Mutating a nanobody against an mRNA interferase

The target is an mRNA interferase from Bacillota, possibly a single domain of it: MTLTIKRGDIYYADLSPVVGSEQGGMRPVLVIQNNIGNKYSPTTIIAAITGRIEKPKMPTHVGITVEDGVSKNSVILTEQIRTIDKQRLKEKVTTLSASKMHAVDKALKISIHL

The starting nanobody, numbered sequentially along its chain like the target: EVQLVESGGGVVQPGGSLRLSCAASGFTFSSYFMSWVRQAPGKGPEWVSSIDPEEIAALYADSVKGRFTISRDNSKNTLYLQMNSLRPEDTALYYCARDEHPLLRRKNLEELLHSSQGTLVTVSS

This is the structural model for those sequences.
Amino acid sequence: MTLTIKRGDIYYADLSPVVGSEQGGMRPVLVIQNNIGNKYSPTTIIAAITGRIEKPKMPTHVGITVEDGVSKNSVILTEQIRTIDKQRLKEKVTTLSASKMHAVDKALKISIHL
Amino acid sequence: EVQLVESGGGVVQPGGSLRLSCAASGFTFSSYFMSWVRQAPGKGPEWVSSIDPEEIAALYADSVKGRFTISRDNSKNTLYLQMNSLRPEDTALYYCARDEHPLLRRKNLEELLHSSQGTLVTVSS
């Protein structure tokens, strides 16, 4: 694998096949794995992103907007994390700012009780 | 069965704006990536932009970034392309396409050009 993947990148990823309530299909995801792992491992860790923002806010949800480089207000779901092979990552959309990634870090700590 | 009908093209001066529309029917529009492709006189087809089914994000060719905005209205089965700051090199026949292989935007573009009539955009002084 020759992709240069960094923590904070948003990629379109092919998440099929899936089961039940898992997020599937070709969809944007946020790379949350550390960059040593991103450089040397065949896999990475991602958090799902959804455009469905109707549900009540949760402390594990982080909002992103057009100012962050997406087309529509969307939500990062830090409770929906997955290890995937890097081959599932297809196209880079944008990279989140350091300040937005600090919000992601706080939400991740809550999601996995750190 | 699948039908894609582009509209909104026309003649405009450099620096002007146009908004293209694409009416889709014959398939579940909200389930597919959608793309804009253009073909200038005497050139091969060029991918312009793509957007995911939920409209979370979009991809643009470097030549149009910052000037063009792709969007969609899934309730109306319609794809849009807002084109601002138009240049003479944007002159082309513009086609919308259902992307059967999402993010393979550089492959099989010639097949996409035969799926509809397109809408002509002419940018001239």

Nothing here rests on binding measurements; every structure and outcome is a prediction.

1. What does D52K do to the starting nanobody? Result: The mutant is predicted to bind worse. The binder's D52 lies against the target's Y12 and forms a hydrogen bond with it, while with lysine the complex has no reliable model. A short hydrogen-bond acceptor probably suits this tyrosine better than a long, positive side chain. The starting sequence remains the working design.

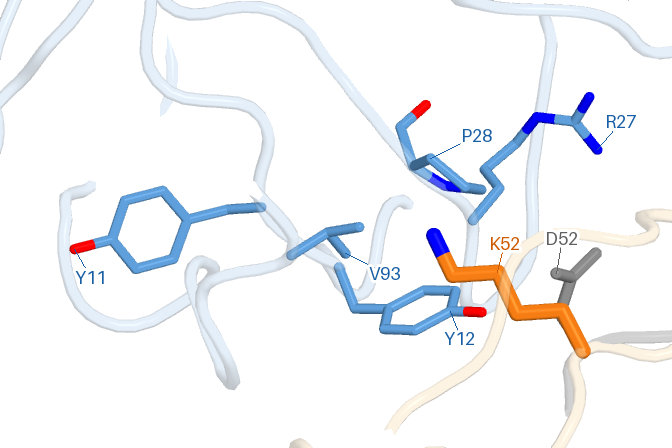
D52K laid onto the earlier design's pose, with the old side chain in gray, the new one in orange, and target residues including Y12, R27 and P28 in blue. In every panel, a dashed line is a polar contact in that particular model; only those that persist from model to model count as bonds in the text.

2. How does L103R, a swap of leucine for a charged residue, fare? Result: Predicted binding is greatly improved, and this becomes the working design. L103 rests on the target's M26 and K90, whereas R103 lies against the target's E91. Elsewhere, the binder's P102 gains packing on target Y12 and E91, and the backbone of its E54 gains a hydrogen bond to target K72. Positive charge near a glutamate may help, though no salt bridge is modelled for R103, and the benefit could also come from the contacts gained elsewhere.

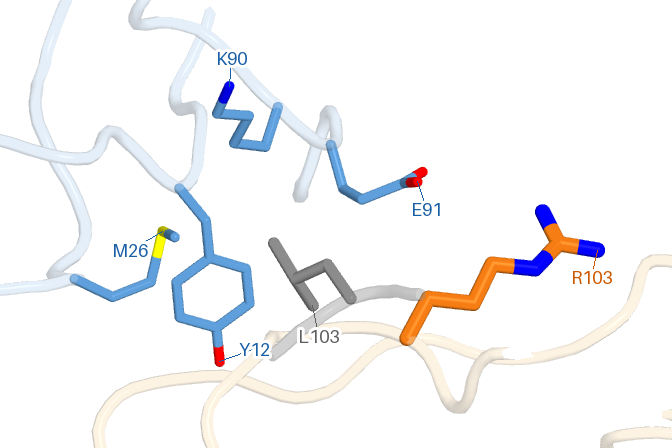
L103R beside the target's Y12, M26, K90 and E91.

3. What happens with E55R/L59V/R103H? Result: This is a far poorer predicted binder, and it is set aside. In the working design, E55 touches target K72, L59 covers target Y12, E91 and V93, and R103 meets target E91. The mutant cannot be placed with confidence. Charge repulsion near the lysine, valine's shorter reach and the loss of R103 are all plausible causes, but they cannot be separated.

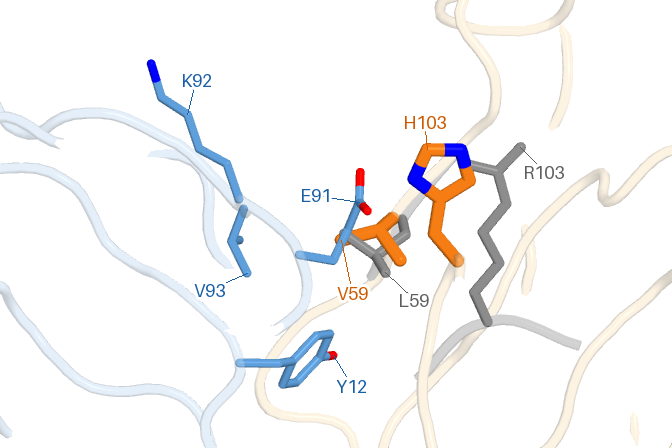
L59V and R103H with the target's Y12, E91, K92 and V93.

4. What about A57I/R103P/E110D? Result: The calculation strongly disfavors it. The binder's A57 sits on target V93 and bonds through its backbone to target Y12, R103 leans on target E91, and E110 has no lasting contact. No dependable arrangement emerges for the mutant. Isoleucine may crowd its site, or proline may distort its loop, but no single mutation can take the blame.

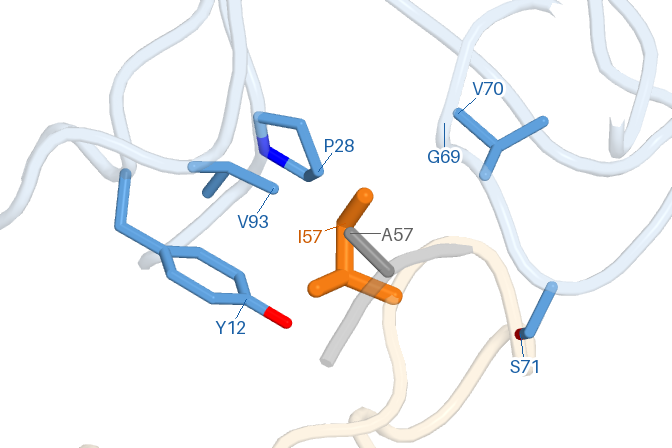
A57I among target residues including Y12, P28, S71 and V93.

5. What does a polar side chain do in I56N? Result: Predicted binding is sharply reduced. The binder's I56 nestles against the target's P28, T50 and G51, and its backbone bonds to that of target S71. With asparagine, the nanobody's placement becomes uncertain. The two side chains are of broadly similar size, which suggests that this patch needs nonpolar character. I56 stays.

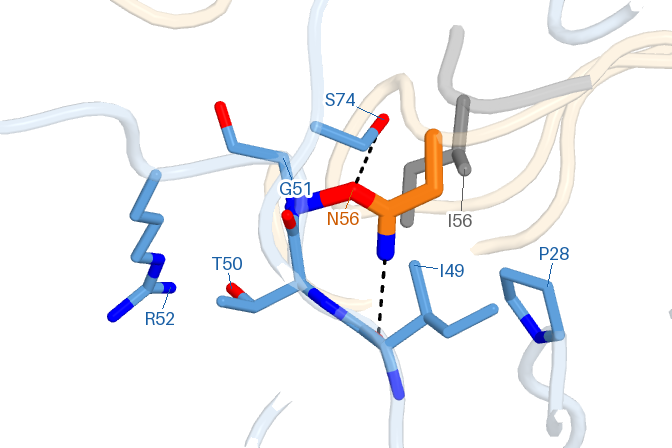
I56N with target residues including P28, I49, T50 and G51.

6. How does the nonpolar swap D52L compare? Result: It is predicted to bind much worse, so D52 is kept. The aspartate both touches and hydrogen-bonds to target Y12, and the leucine mutant yields no trustworthy complex. Leucine has a similar branched shape, but its side chain cannot form that bond, so the polar interaction probably matters.

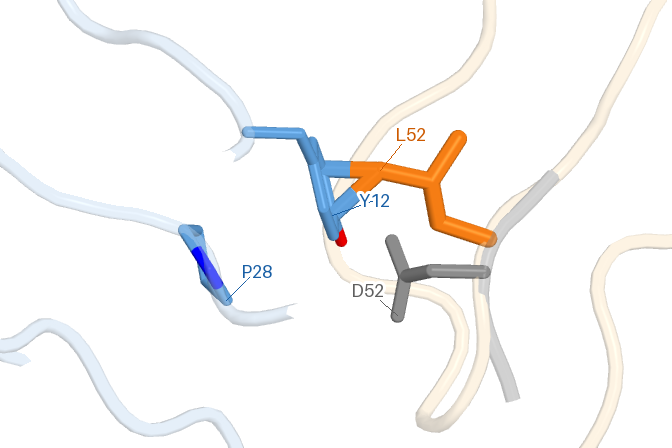
D52L next to the target's Y12 and P28.

7. What follows from the charge reversal E54K? Result: The mutant is strongly disfavored by the calculation. The binder's E54 forms a salt bridge with target R27, bonds to the backbone of target G51, and uses its own backbone to bond to target K72. The lysine version finds no clear position, plausibly because attraction to the arginine turns into repulsion.

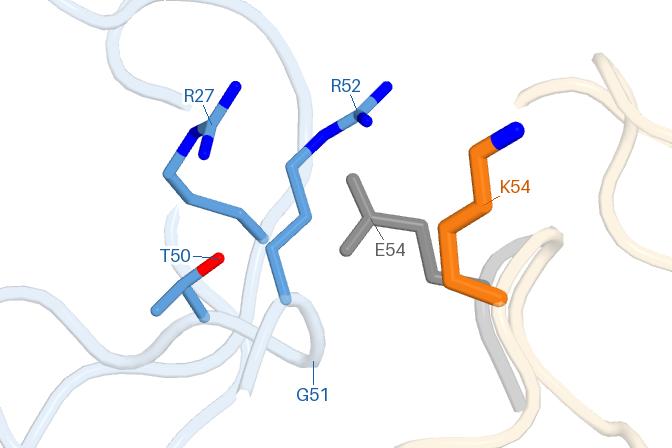
E54K with the target's R27, T50, G51 and R52.

8. And an aromatic residue at the same site, E54W? Result: This too is a much poorer predicted binder, and E54 remains. Tryptophan can stack on arginine but cannot reproduce the salt bridge to target R27, and the model settles on no convincing complex. Taken with E54K, this suggests that the site rewards negative charge, although bulk may also count against tryptophan.

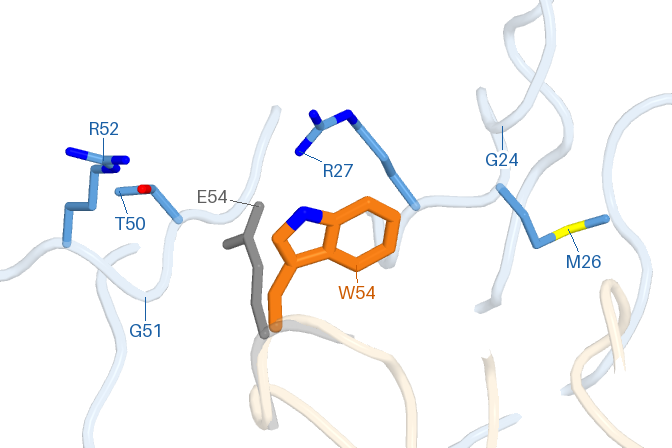
E54W with target residues including M26, R27, G51 and R52.

9. What comes of removing a side chain with E55G? Result: Predicted binding is improved, and G55 joins R103 in the working design. E55 rests against target K72, while glycine only grazes target S71 and K72. Meanwhile the binder's D52 gains a backbone hydrogen bond to target Y12, and its A57 now packs against that ring. Glycine's flexibility may let the loop settle more closely around the tyrosine.

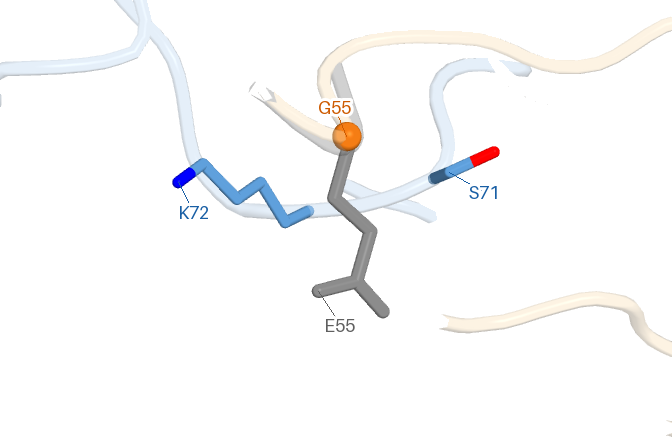
E55G beside the target's S71 and K72.

10. How does F33W/D52N/L59F perform? Result: It is predicted to bind far worse and is not kept. All of the original residues touch target Y12, with F33 also reaching target M26, D52 supplying hydrogen bonds, and L59 extending to target E91 and V93. The mutant's binding mode is unresolved. Larger rings and a lost charge may together upset the fit around the tyrosine, but their shares are unknown.

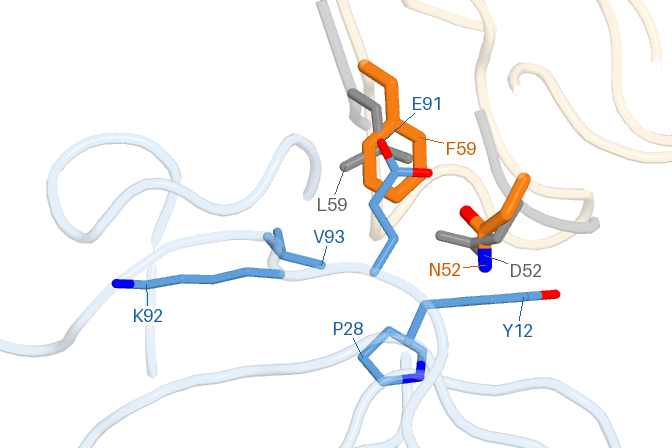
L59F and D52N with target residues including Y12, P28, E91 and V93.

11. What is the effect of P102E? Result: Predicted binding is greatly reduced, so proline stays. The binder's P102 lies against target Y12, M26 and E91, whereas glutamate keeps no stable hold on the target. A salt bridge appears between binder R105 and target E91 but does not make up the difference. Proline probably provides both a compact packing surface and a stiffer loop, and an acid may be unwelcome near target E91.

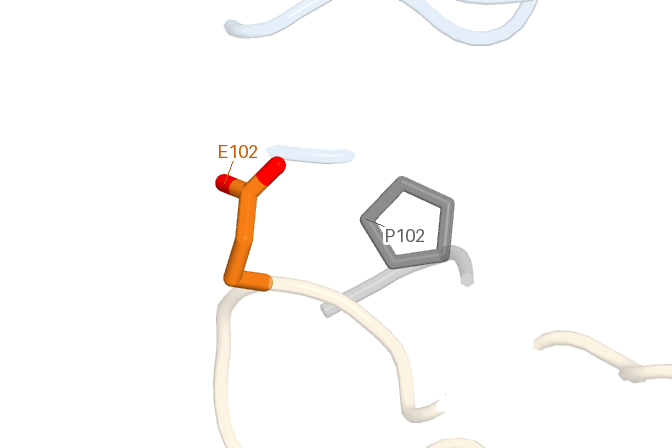
P102E with the old binder laid onto the new pose and no target residue near enough to draw.

12. What does A57G/E100K/L112S bring? Result: The mutant is a better predicted binder, and all three mutations enter the working design. G57 keeps the backbone hydrogen bond to target Y12 but gives up alanine's packing on target Y12 and V93. K100 brushes target M26, where E100 had no persistent contact, and position 112 has none before or after. Backbone hydrogen bonds from binder D52 to target Y12 and from binder A58 to target S71 disappear. These contacts do not explain the gain, and no one mutation can be credited.

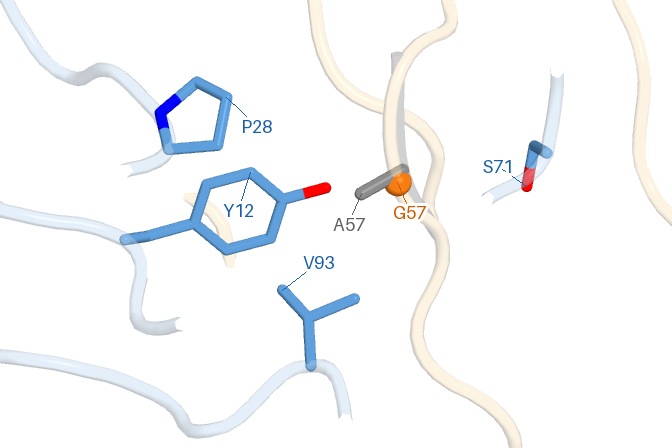
A57G with the target's Y12, P28, S71 and V93.

13. What does F33W do on its own? Result: The calculation heavily disfavors it, and F33 is retained. Phenylalanine spans the target's Y12 and M26, while tryptophan keeps only Y12. The binder's P102 also loses its contact with that tyrosine. The larger ring seems to fit this spot less well and to disturb the packing next to it.

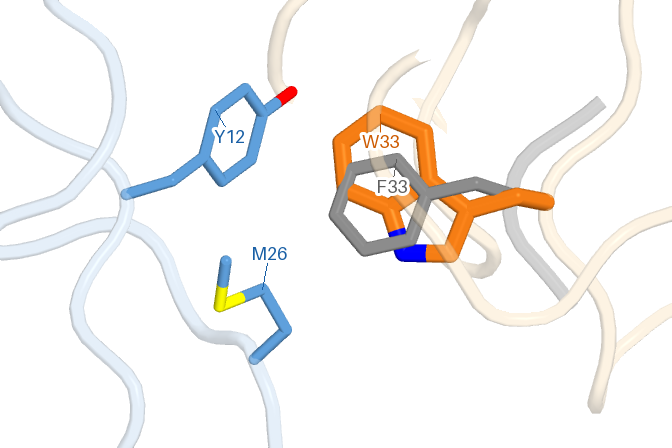
F33W beside the target's Y12 and M26.

14. How does G55E/G57V/L59F turn out? Result: Predicted binding is much reduced. In the working design, G55 skims target S71 and K72, the G57 backbone bonds to target Y12, and L59 sits on target Y12 and E91. The mutant has no well-defined place on the target. Every mutation adds bulk, and replacing glycines restricts the backbone, so crowding or stiffness could be responsible.

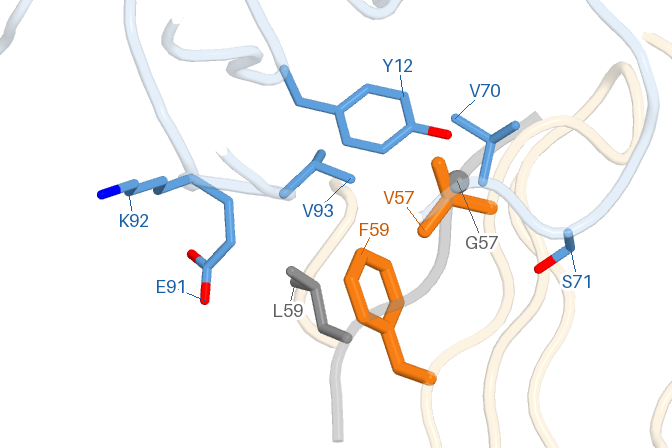
L59F and G57V with target residues including Y12, S71, E91 and V93.

15. What about L59F alone? Result: It is a far poorer predicted binder. Phenylalanine preserves leucine's contacts with target Y12 and E91 and adds target V93. The binder's I56 also reaches target V70, and its A58 regains a backbone hydrogen bond to target S71. The contacts do not account for the outcome, a reminder that touching more of the target need not improve a design.

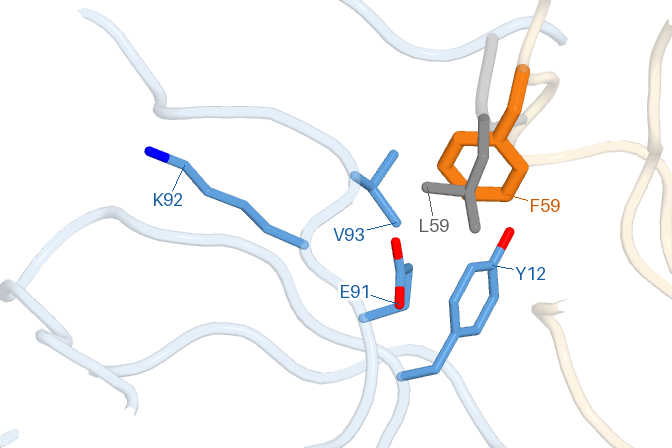
L59F with the target's Y12, E91, K92 and V93.

16. How does tyrosine behave there, in L59Y? Result: The mutant is predicted to bind much worse, leaving L59 in place. Leucine's packing on target Y12 and E91 gives way to a complex too uncertain to interpret. Since both aromatic replacements are disfavored, the site appears to prefer a moderately sized aliphatic side chain to a flat, rigid ring.

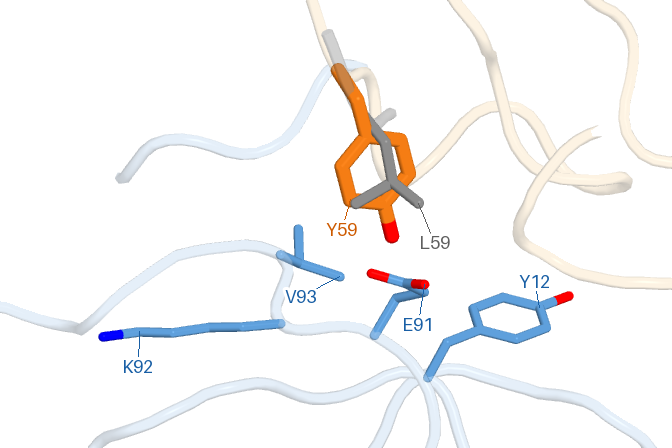
L59Y with the target's Y12, E91, K92 and V93.

17. What happens when G57N adds a side chain? Result: Predicted binding is strongly reduced, and G57 stays. The glycine backbone comes close enough to hydrogen-bond to target Y12, but the asparagine mutant cannot be positioned reliably. Space is probably tight, since alanine also makes this bond, while isoleucine and valine appear only in disfavored combinations.

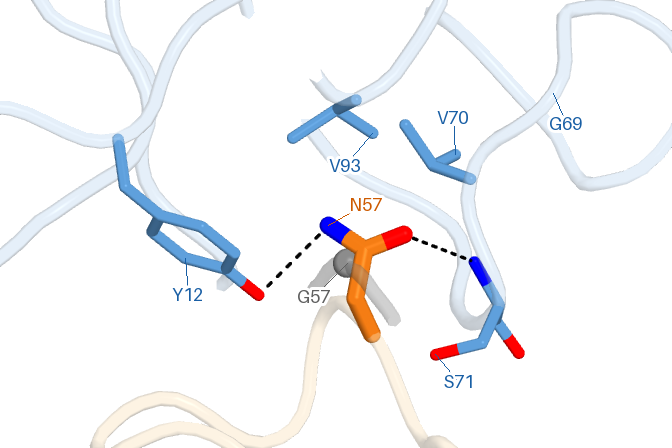
G57N among target residues including Y12, V70, S71 and V93.

18. What does D52L do now that its loop carries G55 and G57? Result: It is again strongly disfavored by the calculation and is dropped. The binder's D52 still touches and hydrogen-bonds to target Y12, and leucine again leaves the complex poorly defined. A more flexible loop apparently does not relieve the need for that polar contact.

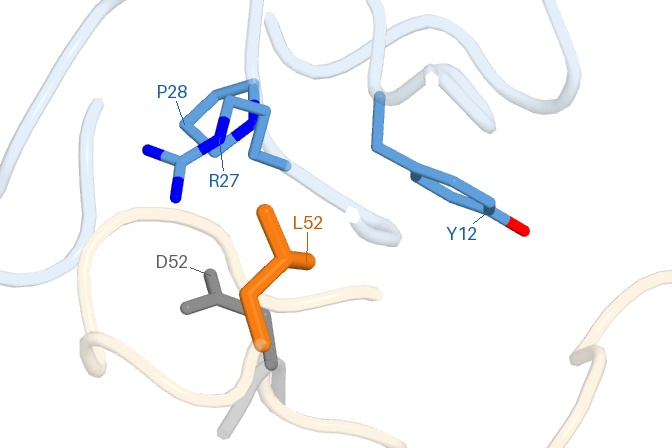
D52L with the target's Y12, R27 and P28.

The best design overall carries E55G/A57G/E100K/L103R/L112S, has a confidently modelled interface, and is predicted to bind far better than the start: EVQLVESGGGVVQPGGSLRLSCAASGFTFSSYFMSWVRQAPGKGPEWVSSIDPEGIGALYADSVKGRFTISRDNSKNTLYLQMNSLRPEDTALYYCARDKHPRLRRKNLEESLHSSQGTLVTVSS

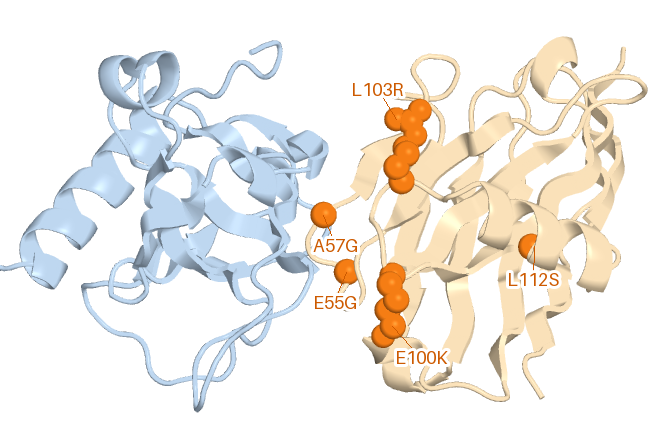
The whole final complex, with the target in pale blue, the binder in pale orange, and side chains that differ from the start as orange spheres.

The predictions favor a binder that fits closely around the target's Y12. On the nanobody, that means phenylalanine at 33, a hydrogen-bonding aspartate at 52, a very small residue at 57, leucine at 59 and proline at 102. F33 and P102, along with H101, also cover target M26. Beside this cluster, the predictions favor glutamate at 54 to pair with target R27, and nonpolar isoleucine at 56 against target P28, T50 and G51.

Glycine is preferred over glutamate at binder position 55, and arginine over leucine at 103. Both may act partly through their neighbors, since neither is among the main contacts of the final model. G57, K100 and S112 are supported as an improvement only as a group. The changes to avoid, by these predictions, are larger aromatic rings at 33 and 59, bulk at 57, a polar residue at 56, an acid at 102, and loss of the acidic side chains at 52 and 54.